Client: My target is a LytTR family DNA-binding domain-containing protein from Nibrella, possibly a single domain of it.

Target sequence: MKVVDNKAYILWKGKRREIPLSQIIQVTSMGQYCKFHLEDGEQIITTANLRKAHSFLPVFWRIHWTRLVNPQHIRTWVRRSGLLVLSNGEKCQIADGRLPAFREQHRLWKPNPNTYLRA

Starting minibinder: DEIKLLKKNIKRWKKFIKILEKAAKLAGKKPFTKKELKNFFEKEFGKDEEEIEIFEDGFDDENITAKKMKKALKTFKNQLKLMEEFLENQ

Here is the predicted structure of the unmutated complex.
Amino acid sequence: MKVVDNKAYILWKGKRREIPLSQIIQVTSMGQYCKFHLEDGEQIITTANLRKAHSFLPVFWRIHWTRLVNPQHIRTWVRRSGLLVLSNGEKCQIADGRLPAFREQHRLWKPNPNTYLRA
Amino acid sequence: DEIKLLKKNIKRWKKFIKILEKAAKLAGKKPFTKKELKNFFEKEFGKDEEEIEIFEDGFDDENITAKKMKKALKTFKNQLKLMEEFLENQ
């Protein structure tokens, strides 16, 4: 896996995929591997663990030990429960121990309102 | 072959869950620190820094009780289920 100029380059099923970061909704843990969740519903796996993937994706937020989320794809944050609703409608929970860091990241972040409407 | 590697990873994840279940029983008697739990895991599973790193990230504090361990187990088992479902759809 490599990230250059806001694009991820991932080898999957013998094909080199060039994926704009804006098309990635979230990255979830598959143990020693990660699964990338794309806007079109495609899911691809890389051989990096989530911590390594996060080092290539510093603009993504680690909300759970199993999840990196793209903040451009956060539709709703239910502050009382720590529940996030992503642009694809998926619901995910911010881990209790990660909530302070998330609040700070969210406070400082300036969302692009057109991100959720891109094809 | 990424599919072959995923099958191996699922097998390792099942082993993780079994070892974590042993730790959860012990945590009912006395909570683990992260260091103690890491040492327990290394003894039972063998050294693998990436798997241990994922495990350490699954616990956010130094007082790892049986309750916290059972919550983590639910997450690990759900992750295994998702990995198996992904494999079945390939």

Consultant: All structures and outcomes here are computed predictions, untested by experiment.

Client: For the first trial, does binding rise after changing the binder's F to L at position 86?

Consultant: No, predicted binding falls sharply. F86, in helix 4, rests against the target's W12, M30, K35 and I45. With leucine, no reliable complex emerges, suggesting that this largely hydrophobic patch needs the broad aromatic ring. The starting design remains the reference.

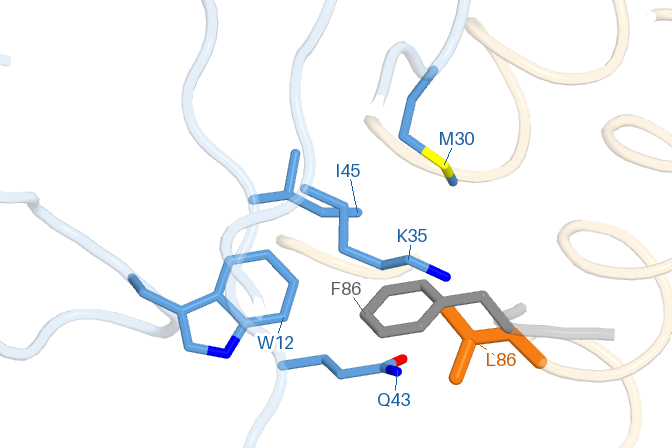
F to L at position 86, overlaid on the earlier pose near W12, M30, K35 and I45, with the old side chain gray, the new orange and target residues blue. Dashes in these pictures mark polar contacts in a single prediction; the description keeps to bonds found in a majority of the models.

Client: Is G to A at position 58 an upgrade?

Consultant: Yes, a predicted upgrade, and the new reference. Glycine in helix 3 only grazes the target's W65, whereas alanine packs against it. The added methyl probably fills a gap and may steady the helix. The salt bridge to target R51 also passes from binder E53 to E56.

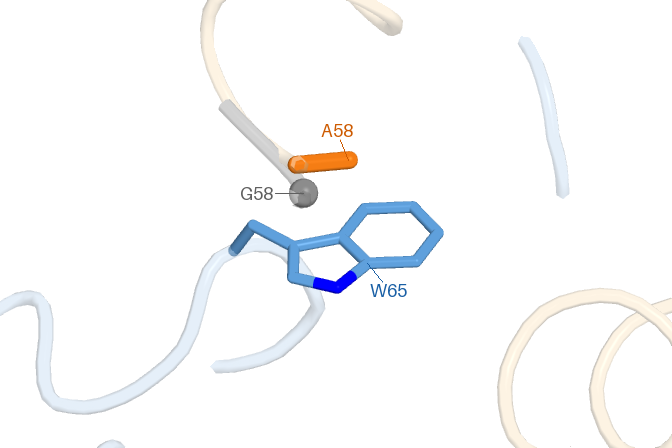
G to A at position 58, beside target W65.

Client: What affinity change is expected from E to W at position 56, D to F at 57 and D to Q at 60?

Consultant: A large predicted decrease, with no dependable pose. Binder E56 and D57 both form salt bridges with target R51, and D57 also pairs with R62, while loop residue D60 is peripheral. Stripping acids from this basic patch plausibly hurts, though no change is tested alone.

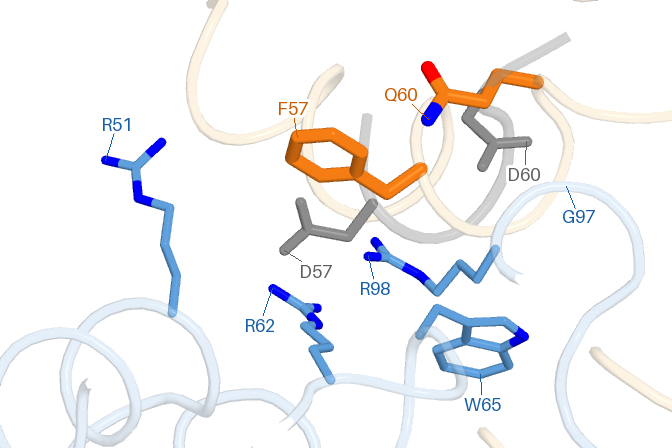
D to F at position 57 and D to Q at 60, near target R51, R62, G97 and R98.

Client: I only have budget for better binders. Does L to I at position 6, with R to N at 12 and I to D at 54, qualify?

Consultant: It doesn't; predicted binding goes down. Binder position 6 makes only glancing contact either way. R12's hydrogen bond to target Q32 disappears, as does I54's packing against it. Loosening that hold may explain the drop, but the changes share the blame.

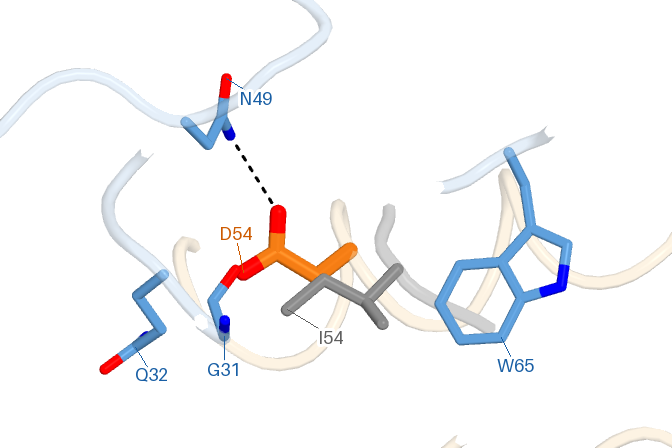
I to D at position 54, near target G31, Q32 and N49.

Client: Is the binder improved by E to L at position 53?

Consultant: It appears not; predicted binding worsens. E53, in helix 3, hydrogen-bonds to target N49 and lies against R51. Leucine cannot make that bond and scarcely reaches R51, so a polar side chain seems to suit this spot.

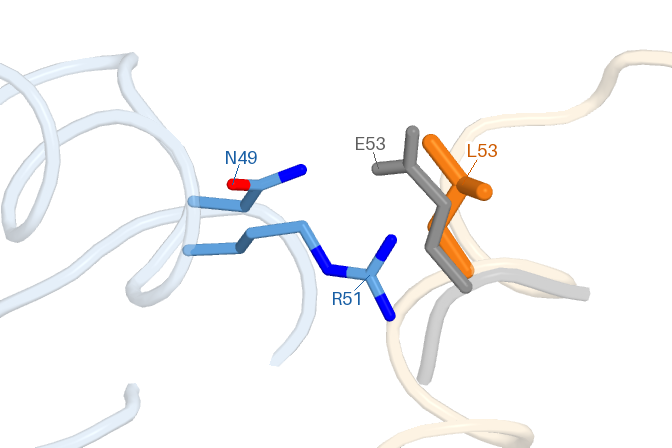
E to L at position 53, beside target N49 and R51.

Client: Evaluate the effect of N to W at position 9.

Consultant: Modelled affinity decreases. N9, in helix 1, hydrogen-bonds to the target backbone at M30 and Q32. Tryptophan keeps the packing against Q32 and Y33 but loses those bonds, and binder F86 leaves target M30. Bulk apparently cannot replace a small, well-placed amide.

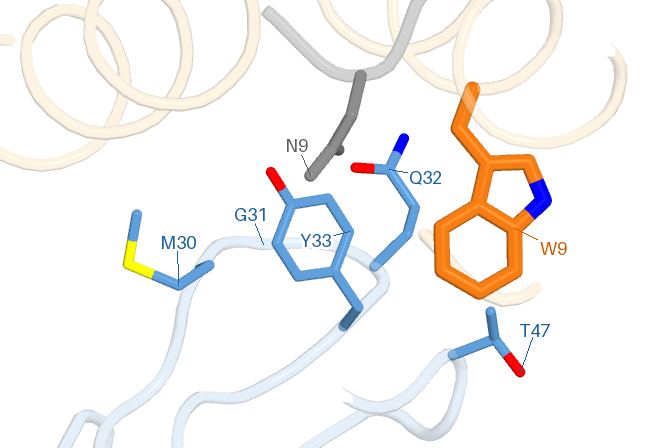
N to W at position 9, near target M30, Q32 and Y33.

Client: Does binding rise with D to N at position 60 and A to G at 72?

Consultant: No, it is predicted to fall steeply, with no trustworthy pose. Binder D60 only brushes target G97 and R98, and A72 only brushes W65, so contacts explain little. Losing a charge near R98 could matter, as could glycine loosening helix 4.

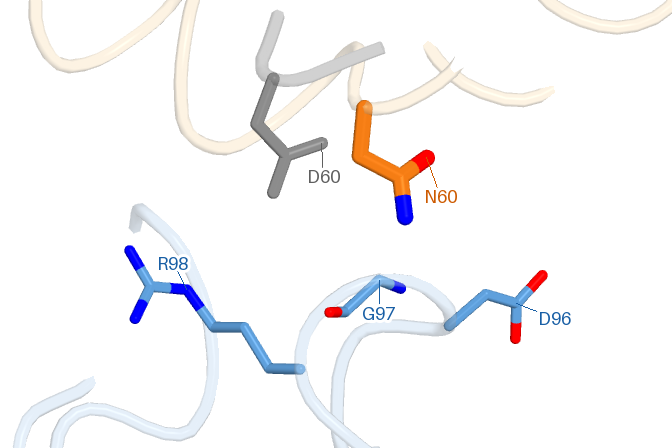
D to N at position 60, near target G97 and R98.

Client: Is R to Q at position 12 with Q to R at 79 an upgrade?

Consultant: No, a major predicted downgrade, leaving the binder's placement uncertain. R12 hydrogen-bonds to target Q32. Q79, in helix 4, bonds to target S29 and the G31 backbone and packs against T66. A longer, charged arginine may not fit there, though either change could be responsible.

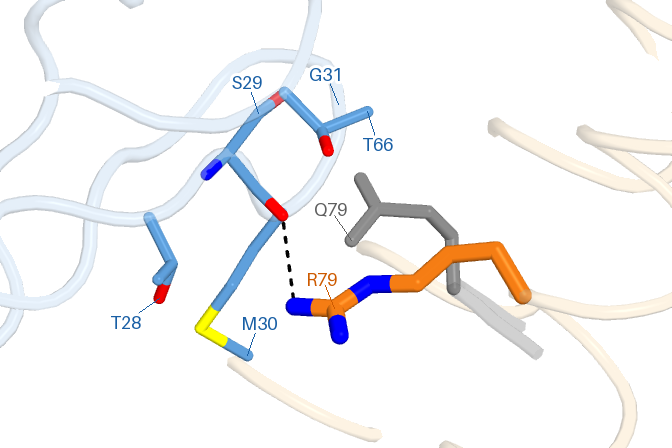
Q to R at position 79, near target S29, G31 and T66.

Client: What is the expected affinity change for I to V at position 3, L to K at 5 and E to Q at 53?

Consultant: A large predicted increase, making this the reference. Binder Q53 keeps glutamate's hydrogen bond to target N49 and its packing on R51, so the charge looks dispensable. V3 now skims target K13. K5 largely releases target Y33, while binder L6 packs against that ring and N9 hydrogen-bonds to it, giving up its bonds to the target backbone. Helix 1 may sit better, but no single change earns the credit.

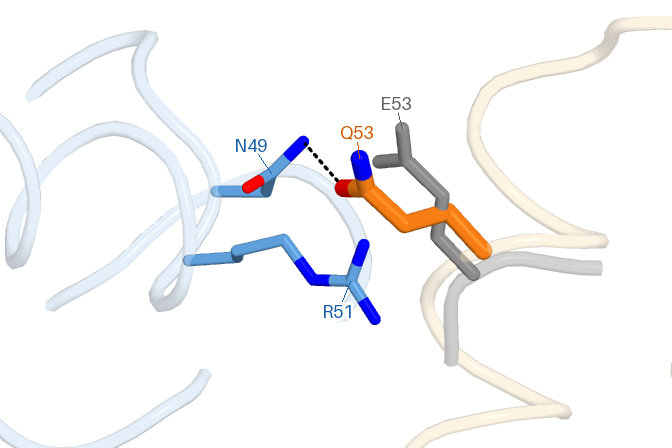
E to Q at position 53, beside target N49 and R51.

Client: Does I to T at position 54, with T to F at 75 and M to I at 83, merit my budget?

Consultant: It doesn't; predicted binding drops heavily, and no convincing complex forms. Binder I54 makes only light contacts, but T75 packs against target W65, and M83 against M30 and G31. A large ring or a branched isoleucine might crowd these helix 4 sites; the trial cannot say which.

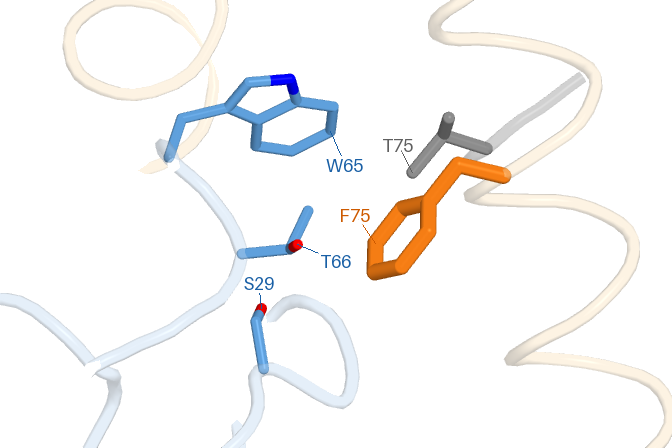
T to F at position 75, near target S29, W65 and T66.

Client: Is the binder improved by I to D at position 54 alone?

Consultant: It appears not; modelled binding worsens. Both side chains only skirt target G31, N49 and W65, but nearby binder E50 loses its hold on Q32 and N49. An extra charge in this already acidic helix may unsettle its neighbours.

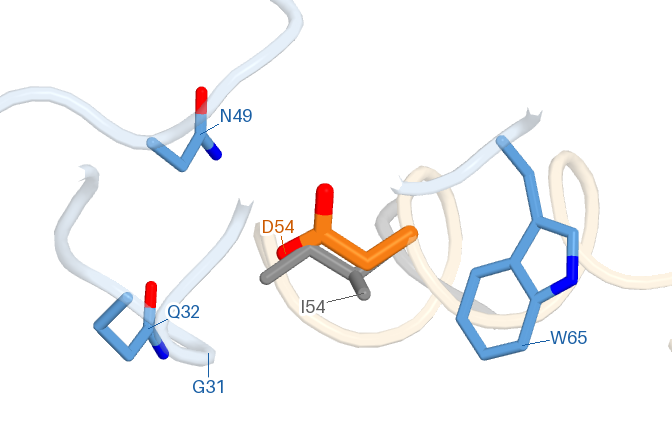
I to D at position 54, near target G31, N49 and W65.

Client: Evaluate E to F at position 2 together with M to F at 83.

Consultant: Predicted affinity decreases greatly, with no credible pose. Binder E2 lies against target W12 and K13 and hydrogen-bonds to the K13 backbone, which phenylalanine's side chain cannot do. At 83, a rigid ring may fit target M30 and G31 less well than flexible methionine. Either could account for it.

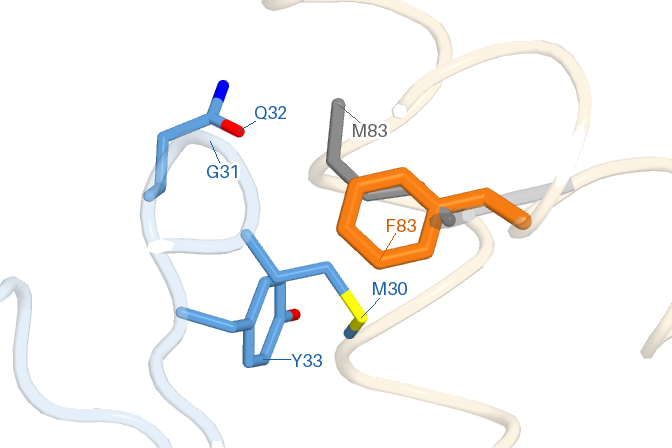
M to F at position 83, overlaid on the earlier pose near target M30, G31 and Y33.

Client: Does binding rise after R to S at position 12, L to W at 82 and Q to Y at 90?

Consultant: No, computed binding falls a long way. Binder position 12 stays marginal. W82 extends leucine's contact with target M30 to Y33 and I45, but neighbouring M83 loses its packing. Y90 gives up glutamine's hydrogen bonds to target W12 and K13, and binder E2 also leaves W12. These losses seem to outweigh the added surface.

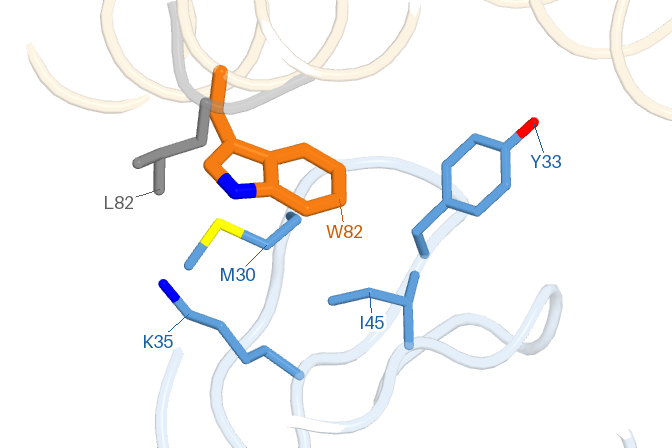
L to W at position 82, near target M30, Y33 and I45.

Client: Is V to I at position 3, with W to A at 13 and D to Y at 60, an upgrade?

Consultant: No, a severe predicted downgrade, without a reliable complex. Binder V3 and D60 hardly meet the target, whereas W13 covers target G31 and Q32. Removing that ring is the natural suspect, though it is not isolated.

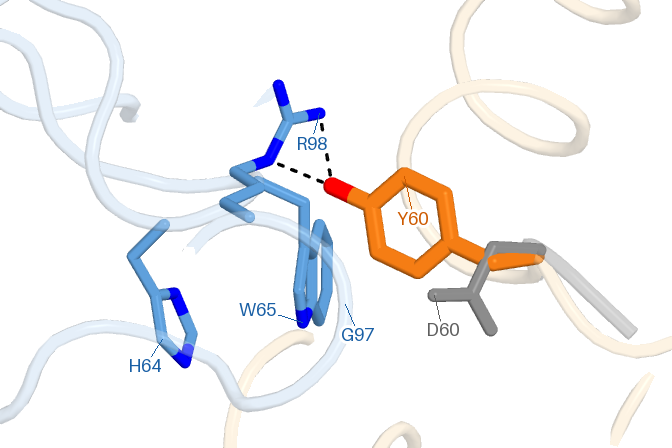
D to Y at position 60, near target W65, G97 and R98.

Client: What affinity change is expected from L to I at position 6 alone?

Consultant: A large predicted decrease. Both residues pack against target Y33, so that contact doesn't explain it. However, binder N9 loses its hydrogen bonds to Q32 and Y33, and E2 trades the K13 backbone for Y33. Isoleucine's branch near the backbone may shift helix 1.

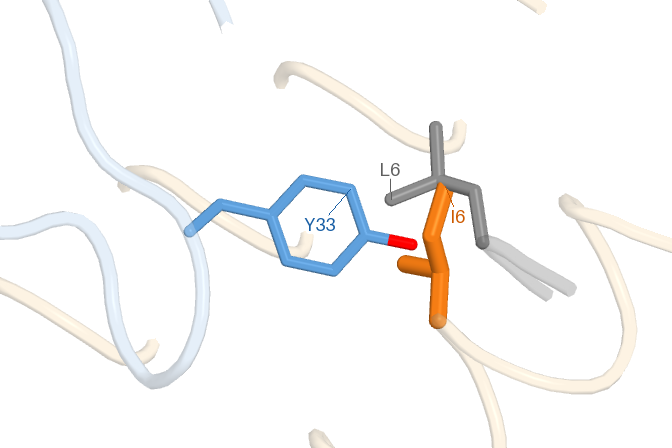
L to I at position 6, beside target Y33.

Client: Does L to Q at position 82 with M to L at 83 qualify for my budget?

Consultant: It qualifies; predicted binding goes up, and this becomes the reference. Binder Q82 keeps leucine's contact with target M30 and adds a hydrogen bond to K35. L83 stays against M30 and reaches Y33 instead of G31. The pair plausibly suits a hydrophobic patch with a polar rim, though their contributions are inseparable.

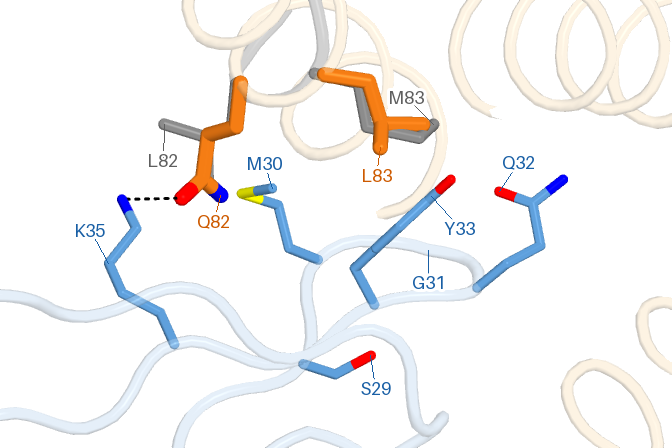
L to Q at position 82 and M to L at 83, near target M30, Y33 and K35.

Client: Which design is best overall?

Consultant: That one, with a confidently modelled interface and predicted binding far better than the start. It carries V3, K5, Q53, A58, Q82 and L83.

Final sequence: DEVKKLKKNIKRWKKFIKILEKAAKLAGKKPFTKKELKNFFEKEFGKDEEEIQIFEDAFDDENITAKKMKKALKTFKNQLKQLEEFLENQ

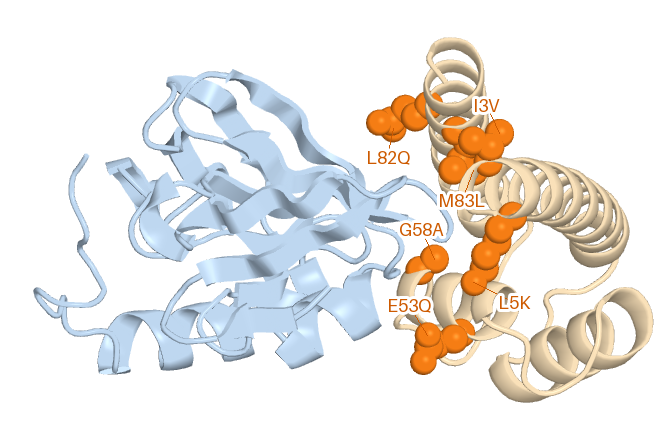
The final complex, with the target pale blue, the binder pale orange and side chains that differ from the start as orange spheres.

Client: What does this target want from a binder?

Consultant: The predictions favor hydrophobic cover for the target's W12, M30, Y33 and I45, with an aromatic F86 and leucine at binder position 6. Target W65 suits a small A58, alongside T75 and F76. Polar sites favor the binder's N9 against Q32 and Y33, and a hydrogen-bonding residue such as Q53 against N49.

Evidence from combined changes is less certain, but supports an acidic D57 facing target R51 and R62, W13 over G31 and Q32, and Q82 with L83 beside M30. It also supports keeping the hydrogen bonds of binder E2, Q79 and Q90.

The predictions argue against shrinking F86, putting isoleucine at 6 or aspartate at 54, and replacing hydrogen-bonding side chains with hydrophobic bulk.